The starting design is a 94-residue helical minibinder that rests its first three helices against a helical face of its target, a t-SNARE coiled-coil homology domain-containing protein. All structures and outcomes here are computed, so experiments might show something different.

Target sequence: MSEVEKTQLDYFRDVTSQLKEMRHYAQNNTETLSAQWLAFDAGEYKHKEFADQINTLLNEQGKLLDNIDATIQNIDIEINHQEQES

Starting binder: SERISAEQLYRIILRFAGIRSARDFEAKKLVRLLKKNPVARRQFRKIAERIEDPELKRELRRLLDAVEGGGDDEDLKRLALSLIRALRRAKRRQ

The predicted pose of the binder on its target:
């Protein structure tokens, strides 16, 4: 009686909020990795192998950002669909 | 999505380029990042859609279009400096 289970829609909204938070962290990672890539690609800290490794991490963060955005959109579509059925 | 102010855009550009202070801005770093890093370019396209100030939006889009169109380094540097000057003007208004 003191605890109420979440509705499915409540949980969908929670996941969307959590994904938006994860998106902020992934965006910050992209900014940090871009700066690191620049330092290794040219300038005083030039190191081709490390620049290539950082670029791989950048690509992985970019894919994560795209997939997070797509997942948020899909969940929001389902939320809106179920809200309209009432 | 949230709108991006001139101050927020300025901080984003400096963080992407690894530049600690506005005094240390180097147009060549921004140009090199955008020319050689498609992930950074895509993120700046998304950022451009969220910019409040229409002059700043136009300046960033112009730079991105020139990078993708294969503009020479001198032209790209000029466009990057134009963007930074516009940012400094907009920041002073806030």
């Amino acid at each position: 009686m003191s605890e109420v289970e979440k509705t499915q829609l409540d949980y969908f909204r929670d996941v969307t909020s959590q994904l938006k938070e994860m998106r902020h962290y992934a965006q910050n990672n992209t900014e940090t990795l871009s700066a690191q890539w620049l330092a290794f690609d040219a300038g005083e800290y030039k190191h081709k192998e490390f620049a290539d490794q950082i670029n791989t991490l950048l690509n992985e963060q970019g894919k994560l950002l795209d997939n997070i955005d797509a997942t948020i959109q899909n969940i929001d579509i389902e939320i809106n669909h179920q809200e309209q059925e009432s | 999505s949230e709108r991006i102010s001139a101050e927020q855009l300025y901080r984003i550009i400096l963080r992407f380029a690894g530049i600690r202070s506005a005094r240390d801005f180097e147009a060549k770093k921004l140009v090199r990042l955008l020319k050689k890093n498609p992930v950074a370019r895509r993120q700046f396209r998304k950022i451009a859609e969220r910019i409040e100030d229409p002059e700043l939006k136009r300046e960033l889009r112009r730079l991105l279009d020139a990078v993708e169109g294969g503009g020479d380094d001198e032209d790209l540097k000029r466009l990057a400096l134009s963007l930074i000057r516009a940012l400094r003007r907009a920041k002073r208004r806030q």

On binder helix 1, Arg15 pairs with target Glu31, while Phe16 lies across target Thr30, Glu31 and Ser34. Helix 2 sets Leu33 and Lys36 against target Trp37, and Arg32 against target Asp41. Helix 3 places Val39 on target Leu58 and Asn59, and offers Arg42 and Lys46 to an acidic patch formed by target Asp66 and Asp69. This design is the first incumbent, the best so far, on which replacements are made.

## Trial 1

R15L+F16W+V39T+R42N is strongly disfavored by the calculation, and no reliable pose emerges. Losing both arginines removes the charges that paired with target Glu31 and Asp66, while tryptophan may crowd the site of binder Phe16. Their effects cannot be separated.

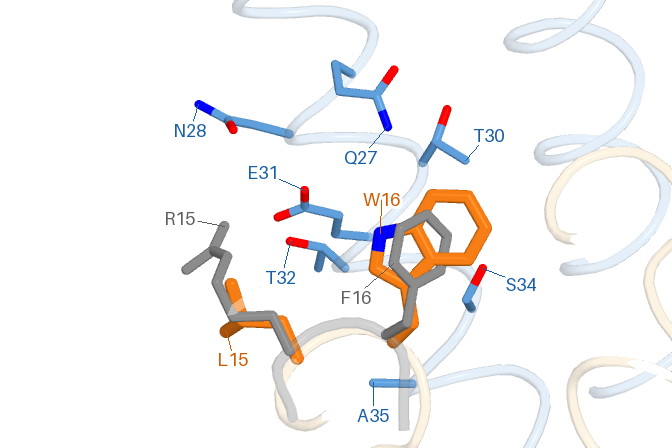
F16W and R15L overlaid on the earlier pose near target Thr30, Glu31 and Ser34, with old side chains gray, new ones orange and target residues blue. Each close-up shows one of several predicted models, with close polar atoms joined by dashes; a bond that most other predictions lack is treated as absent in the text.

## Trial 2

With K29Y+R32M+R42S+Q43N, predicted affinity decreases sharply and the binder's placement is uncertain. Methionine and serine cannot reproduce the arginines' salt bridges to target Asp41 and Asp66, though the two more peripheral replacements may also contribute.

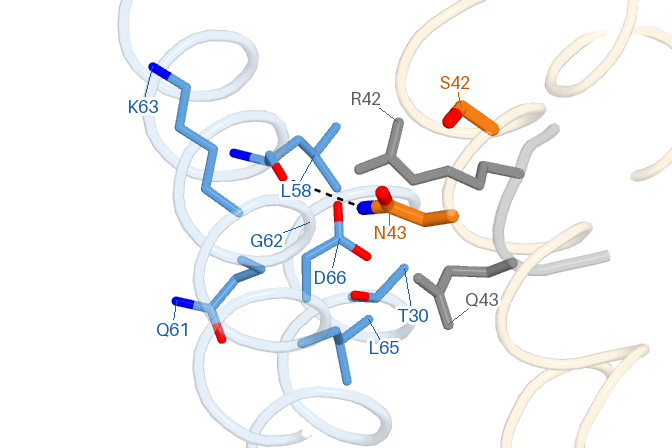
Q43N and R42S near target Thr30, Leu65 and Asp66.

## Trial 3

The calculation heavily disfavors F16Y+L33F. Binder Phe16 gains a hydroxyl, and Leu33, which nestled against target Trp37 and Leu38, becomes a rigid ring. Either site may lack room, but there is no trustworthy pose to check.

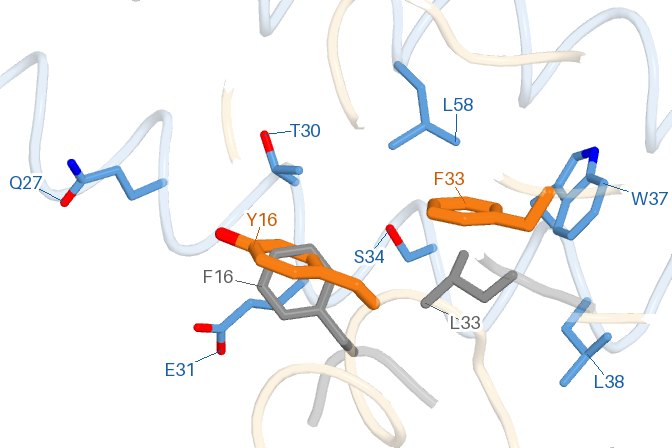
F16Y and L33F with target Glu31, Ser34, Trp37 and Leu38.

## Trial 4

I12V+R32T+V39N+K46N brings a large decrease in predicted affinity, leaving the pose unresolved. It removes charges facing target Asp41, Asp66 and Asp69 and puts a polar amide where valine met target Leu58, all plausible costs.

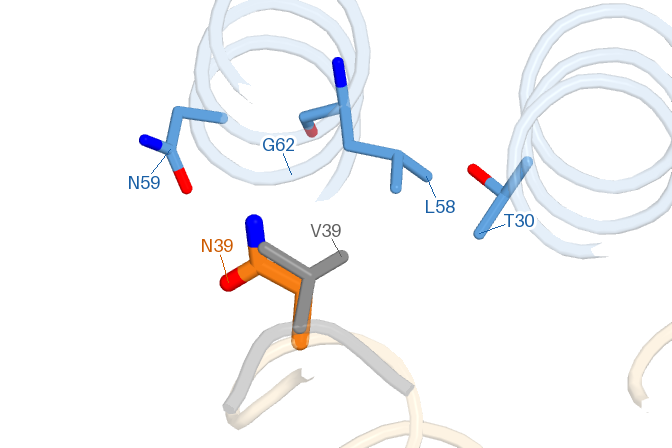
V39N overlaid on the earlier pose beside target Leu58 and Asn59.

## Trial 5

L33Y alone is disfavored by the calculation. No dependable pose results, but the single replacement suggests that target Trp37 and Leu38 suit a compact aliphatic side chain better than a larger ring with a polar tip.

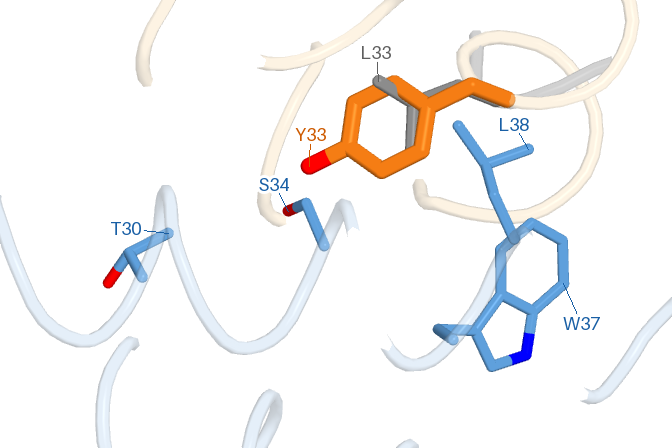
L33Y overlaid on the earlier pose beside target Trp37 and Leu38.

## Trial 6

Predicted affinity decreases with R15N, and the docking becomes uncertain. Short, neutral asparagine cannot keep arginine's salt bridge to target Glu31, which probably matters in this otherwise unchanged binder.

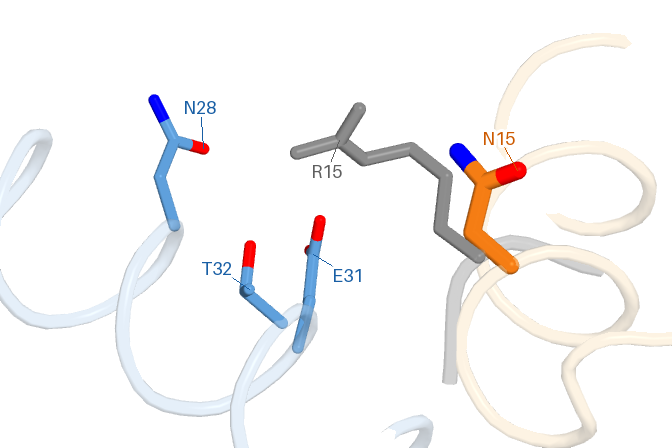
R15N overlaid on the earlier pose near target Glu31.

## Trial 7

R32H+R42Y leaves predicted affinity about the same, so the incumbent stays. The binder shifts, and neither new residue holds a steady contact. Salt bridges to target Asp41, Asp66 and Asp69 disappear, including those from binder Lys46. The contacts do not explain why this costs so little.

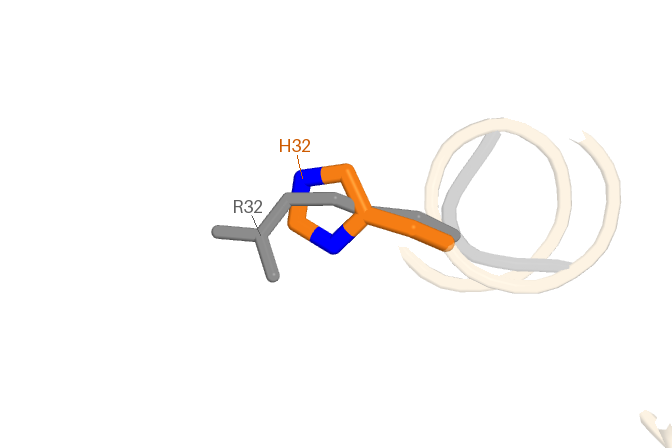
R32H, with the old binder overlaid on the new pose and no target residue near enough to draw.

## Trial 8

K29I is favored by the calculation and enters the incumbent. Like lysine, isoleucine only grazes target Leu38, though a nonpolar neighbor may suit that leucine better. Elsewhere, binder Asn37 gains a hydrogen bond to target Ser34, and binder Val39 loses contact with target Asn59.

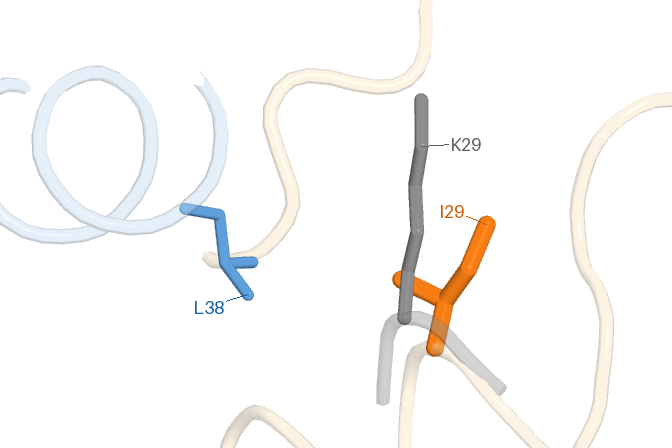
K29I beside target Leu38.

## Trial 9

Predicted affinity increases with I12M+R15N+V39T+G71A, and all four carry forward. Binder Thr39 keeps valine's branched shape against target Leu58 while adding a hydrogen bond to target Asn59. Binder Asn15 trades the salt bridge with target Glu31 for a hydrogen bond; binder Met12 is marginal and Ala71 has no stable contact. Binder Asn37 also switches its hydrogen bond to target Asn55.

R15N was disfavored alone, so the changed surroundings may offset its cost. Threonine is a plausible contributor, but its effect is not isolated.

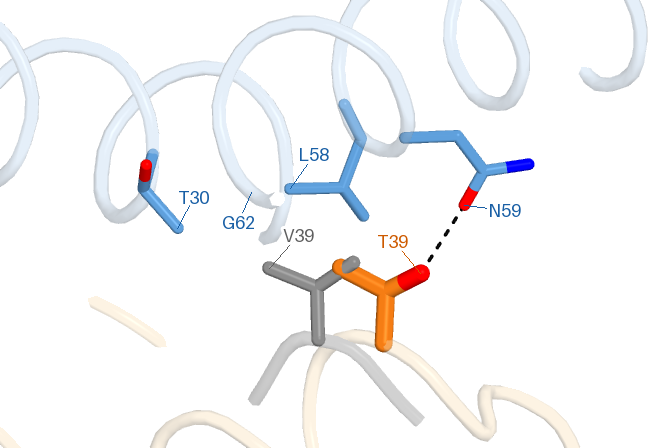
V39T with target Leu58, Asn59 and Gly62.

## Trial 10

G18I+N37F is strongly disfavored by the calculation, with no convincing pose. Binder Asn37 lay against target Trp37 and hydrogen-bonded to target Asn55, a bond phenylalanine's ring cannot make. Isoleucine may also strain the loop that held glycine.

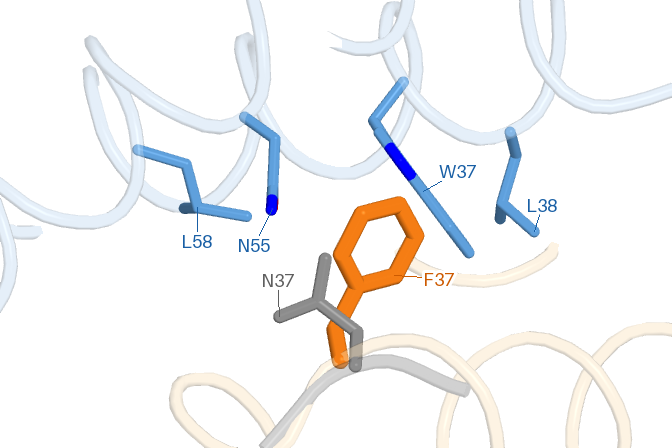
N37F overlaid on the earlier pose near target Trp37 and Asn55.

## Trial 11

For A17N+K36Y, predicted affinity decreases steeply. Binder Tyr36 still leans on target Trp37 but loses lysine's salt bridge to target Asp41, whose backbone also loses a hydrogen bond from binder Arg32. Binder position 17 remains peripheral, so the losses at Asp41 are the more visible suspect.

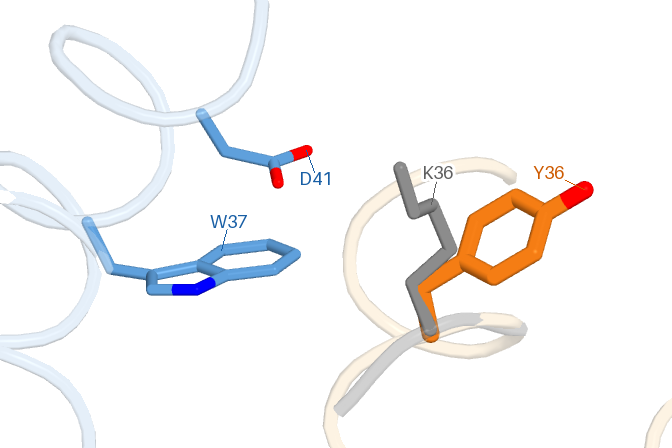
K36Y with target Trp37 and Asp41.

## Trial 12

N15H+Q43E greatly decreases predicted affinity and leaves the pose in doubt. Histidine may disturb the hydrogen bond to target Glu31, while glutamate puts a negative charge by target Thr30, on an already acidic face.

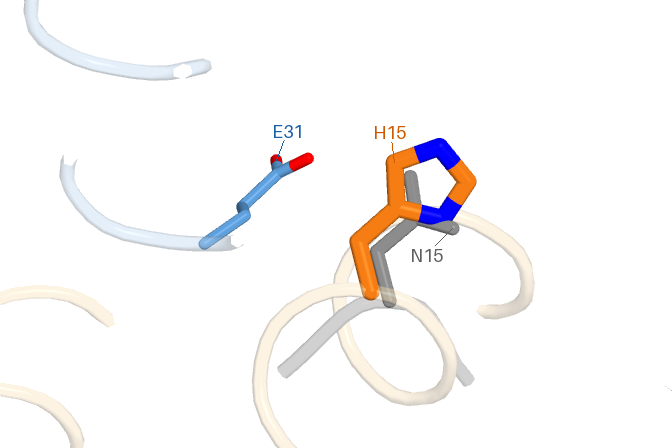
N15H overlaid on the earlier pose beside target Glu31.

## Trial 13

The calculation strongly disfavors K46E+I47F and cannot place the binder reliably. Binder Lys46 paired with target Asp66 and Asp69, so reversing its charge probably brings repulsion. Binder Ile47 had no lasting target contact, but a ring there could upset the binder's own packing.

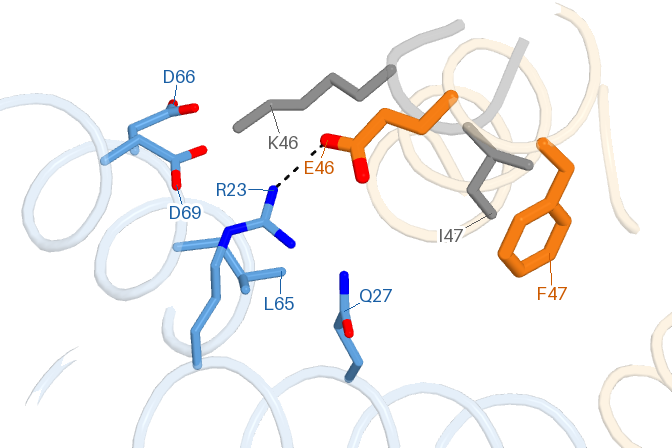
K46E and I47F with target Leu65, Asp66 and Asp69.

## Trial 14

E2D+K46R increases predicted affinity and gives a new incumbent. Binder Arg46 gives up lysine's bridge to target Asp66, but keeps target Asp69, rests on target Leu65 and hydrogen-bonds to target Gln27, using its longer reach and broader tip. Binder Asp2 adds a salt bridge to target Arg23 that glutamate lacked. Either gain may outweigh two lost backbone hydrogen bonds and the approach of binder Arg50 to that same target arginine.

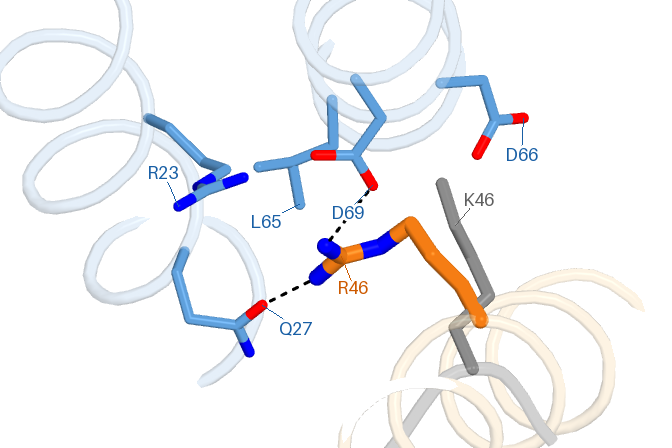
K46R with target Gln27, Leu65, Asp66 and Asp69.

## Trial 15

The calculation favors A40V+R62E, and both are kept. Binder Val40 just reaches target Ser34 and Leu58, where alanine made no steady contact, and binder Gln43 settles against target Leu65. Snugger packing may help, though an indirect effect of binder Glu62, off the interface, remains possible.

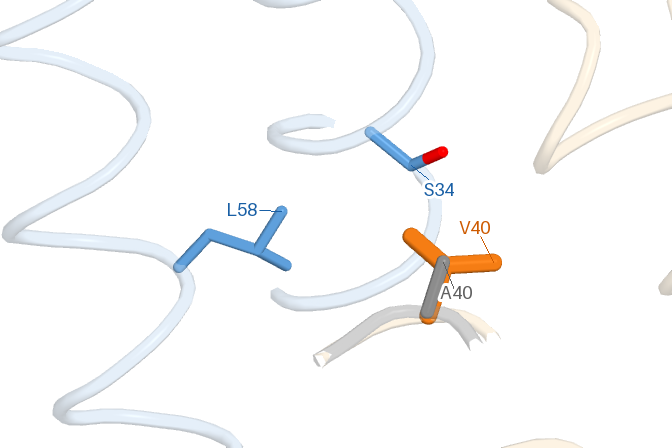
A40V near target Ser34 and Leu58.

## Trial 16

Predicted affinity decreases sharply with N15G+F16Y+Q43M+R46E. Glycine loses the hydrogen bond to target Glu31, and methionine loses those to target Gly62 and Asp66. Binder Glu46 pairs with target Arg23, which binder Asp2 releases, but sits close to negatively charged target Asp69. Tyrosine keeps phenylalanine's contacts, so the lost polar bonds and repulsion seem likelier causes.

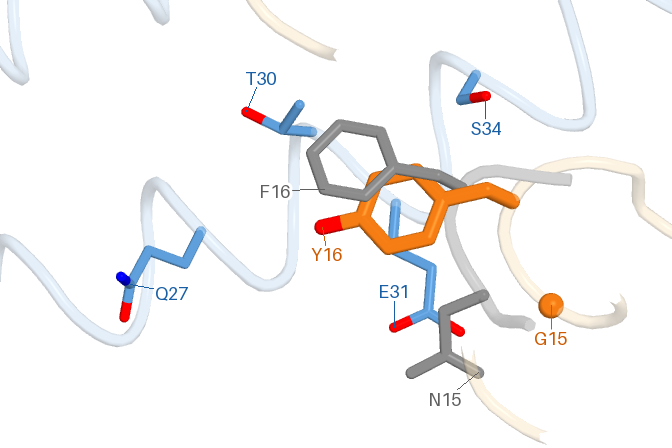
F16Y and N15G with target Thr30, Glu31 and Ser34.

## Trial 17

M12I+F16Q+Q43F+R46A is heavily disfavored by the calculation, and no clear pose is found. It removes the ring covering target Thr30 and Ser34 and the polar groups serving target Gln27, Asp66 and Asp69, probably undermining two helices' contacts at once.

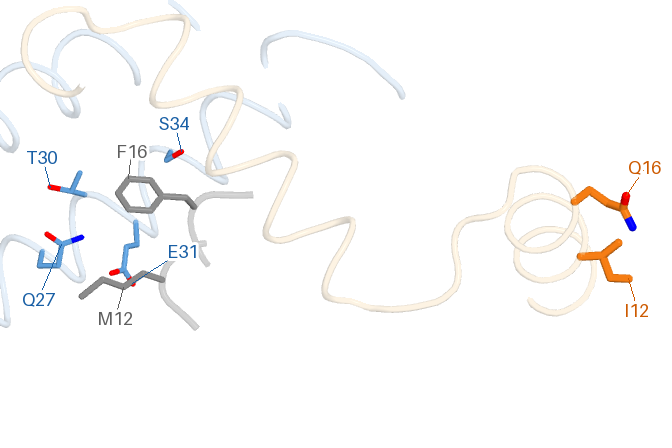
F16Q and M12I overlaid on the earlier pose near target Thr30, Glu31 and Ser34.

## Trial 18

With R89E, predicted affinity is essentially unchanged, and the incumbent stays. Neither side chain at this site on binder helix 5 engages the target, which may be why the charge reversal is tolerated.

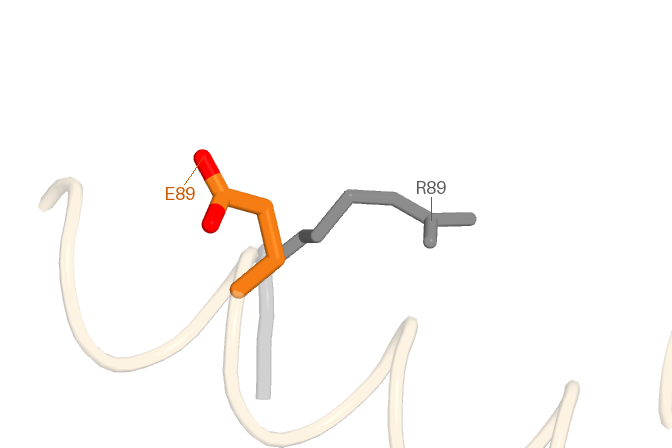
R89E, with no target residue near enough to draw.

## Trial 19

F16L+N37W produces a large decrease in predicted affinity, without a credible pose. Leucine offers less surface to target Thr30, Glu31 and Ser34, and tryptophan may be too bulky where asparagine bonded to target Asn55.

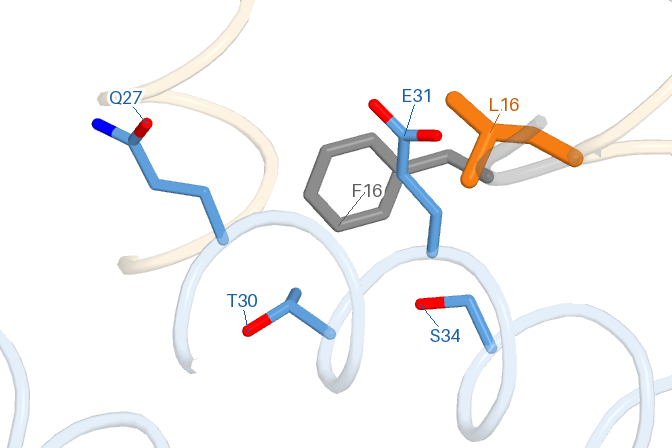
F16L with target Thr30, Glu31 and Ser34.

## What this target wants

The best design comes from trial 15 and carries E2D+I12M+R15N+K29I+V39T+A40V+K46R+R62E+G71A. The calculation favors it far above the start.

Final binder: SDRISAEQLYRMILNFAGIRSARDFEAKILVRLLKKNPTVRRQFRRIAERIEDPELKRELRELLDAVEGGADDEDLKRLALSLIRALRRAKRRQ

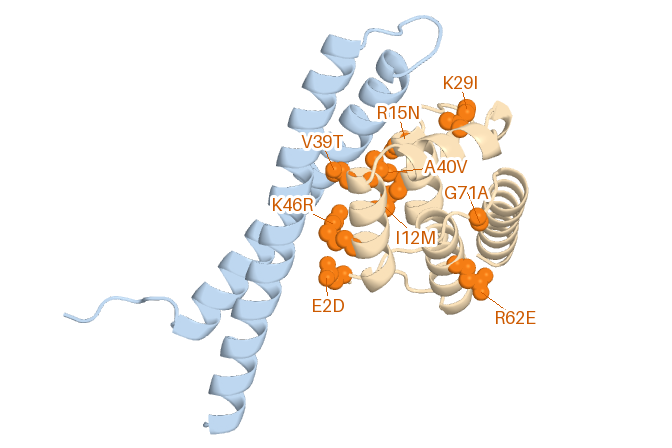
The final complex, with the target pale blue, the binder pale orange and side chains that differ from the start as orange spheres.

The predictions favor modest hydrophobic packing edged with polar contacts. Binder Phe16 covers target Thr30, Glu31 and Ser34, and binder Leu33 fits against target Trp37 and Leu38, with nonpolar Ile29 at the rim. Neutral hydrogen-bonding side chains surround them: binder Asn15, Asn37, Thr39 and Gln43 meet target Glu31, Asn55, Asn59 and Asp66, respectively.

The favored charges complement the target's. Binder Arg32 and Lys36 face target Asp41, binder Arg42 and Arg46 face target Asp66 and Asp69, and binder Asp2 faces target Arg23. The arginines at 32 and 42 look the most negotiable, having been replaced together at little predicted cost.

The predictions argue against larger rings at binder positions 33, 36 and 37, acids at 43 and 46, and replacing Phe16. Of those warnings, only tyrosine at 33 was tested alone; the rest are inferred from combined replacements.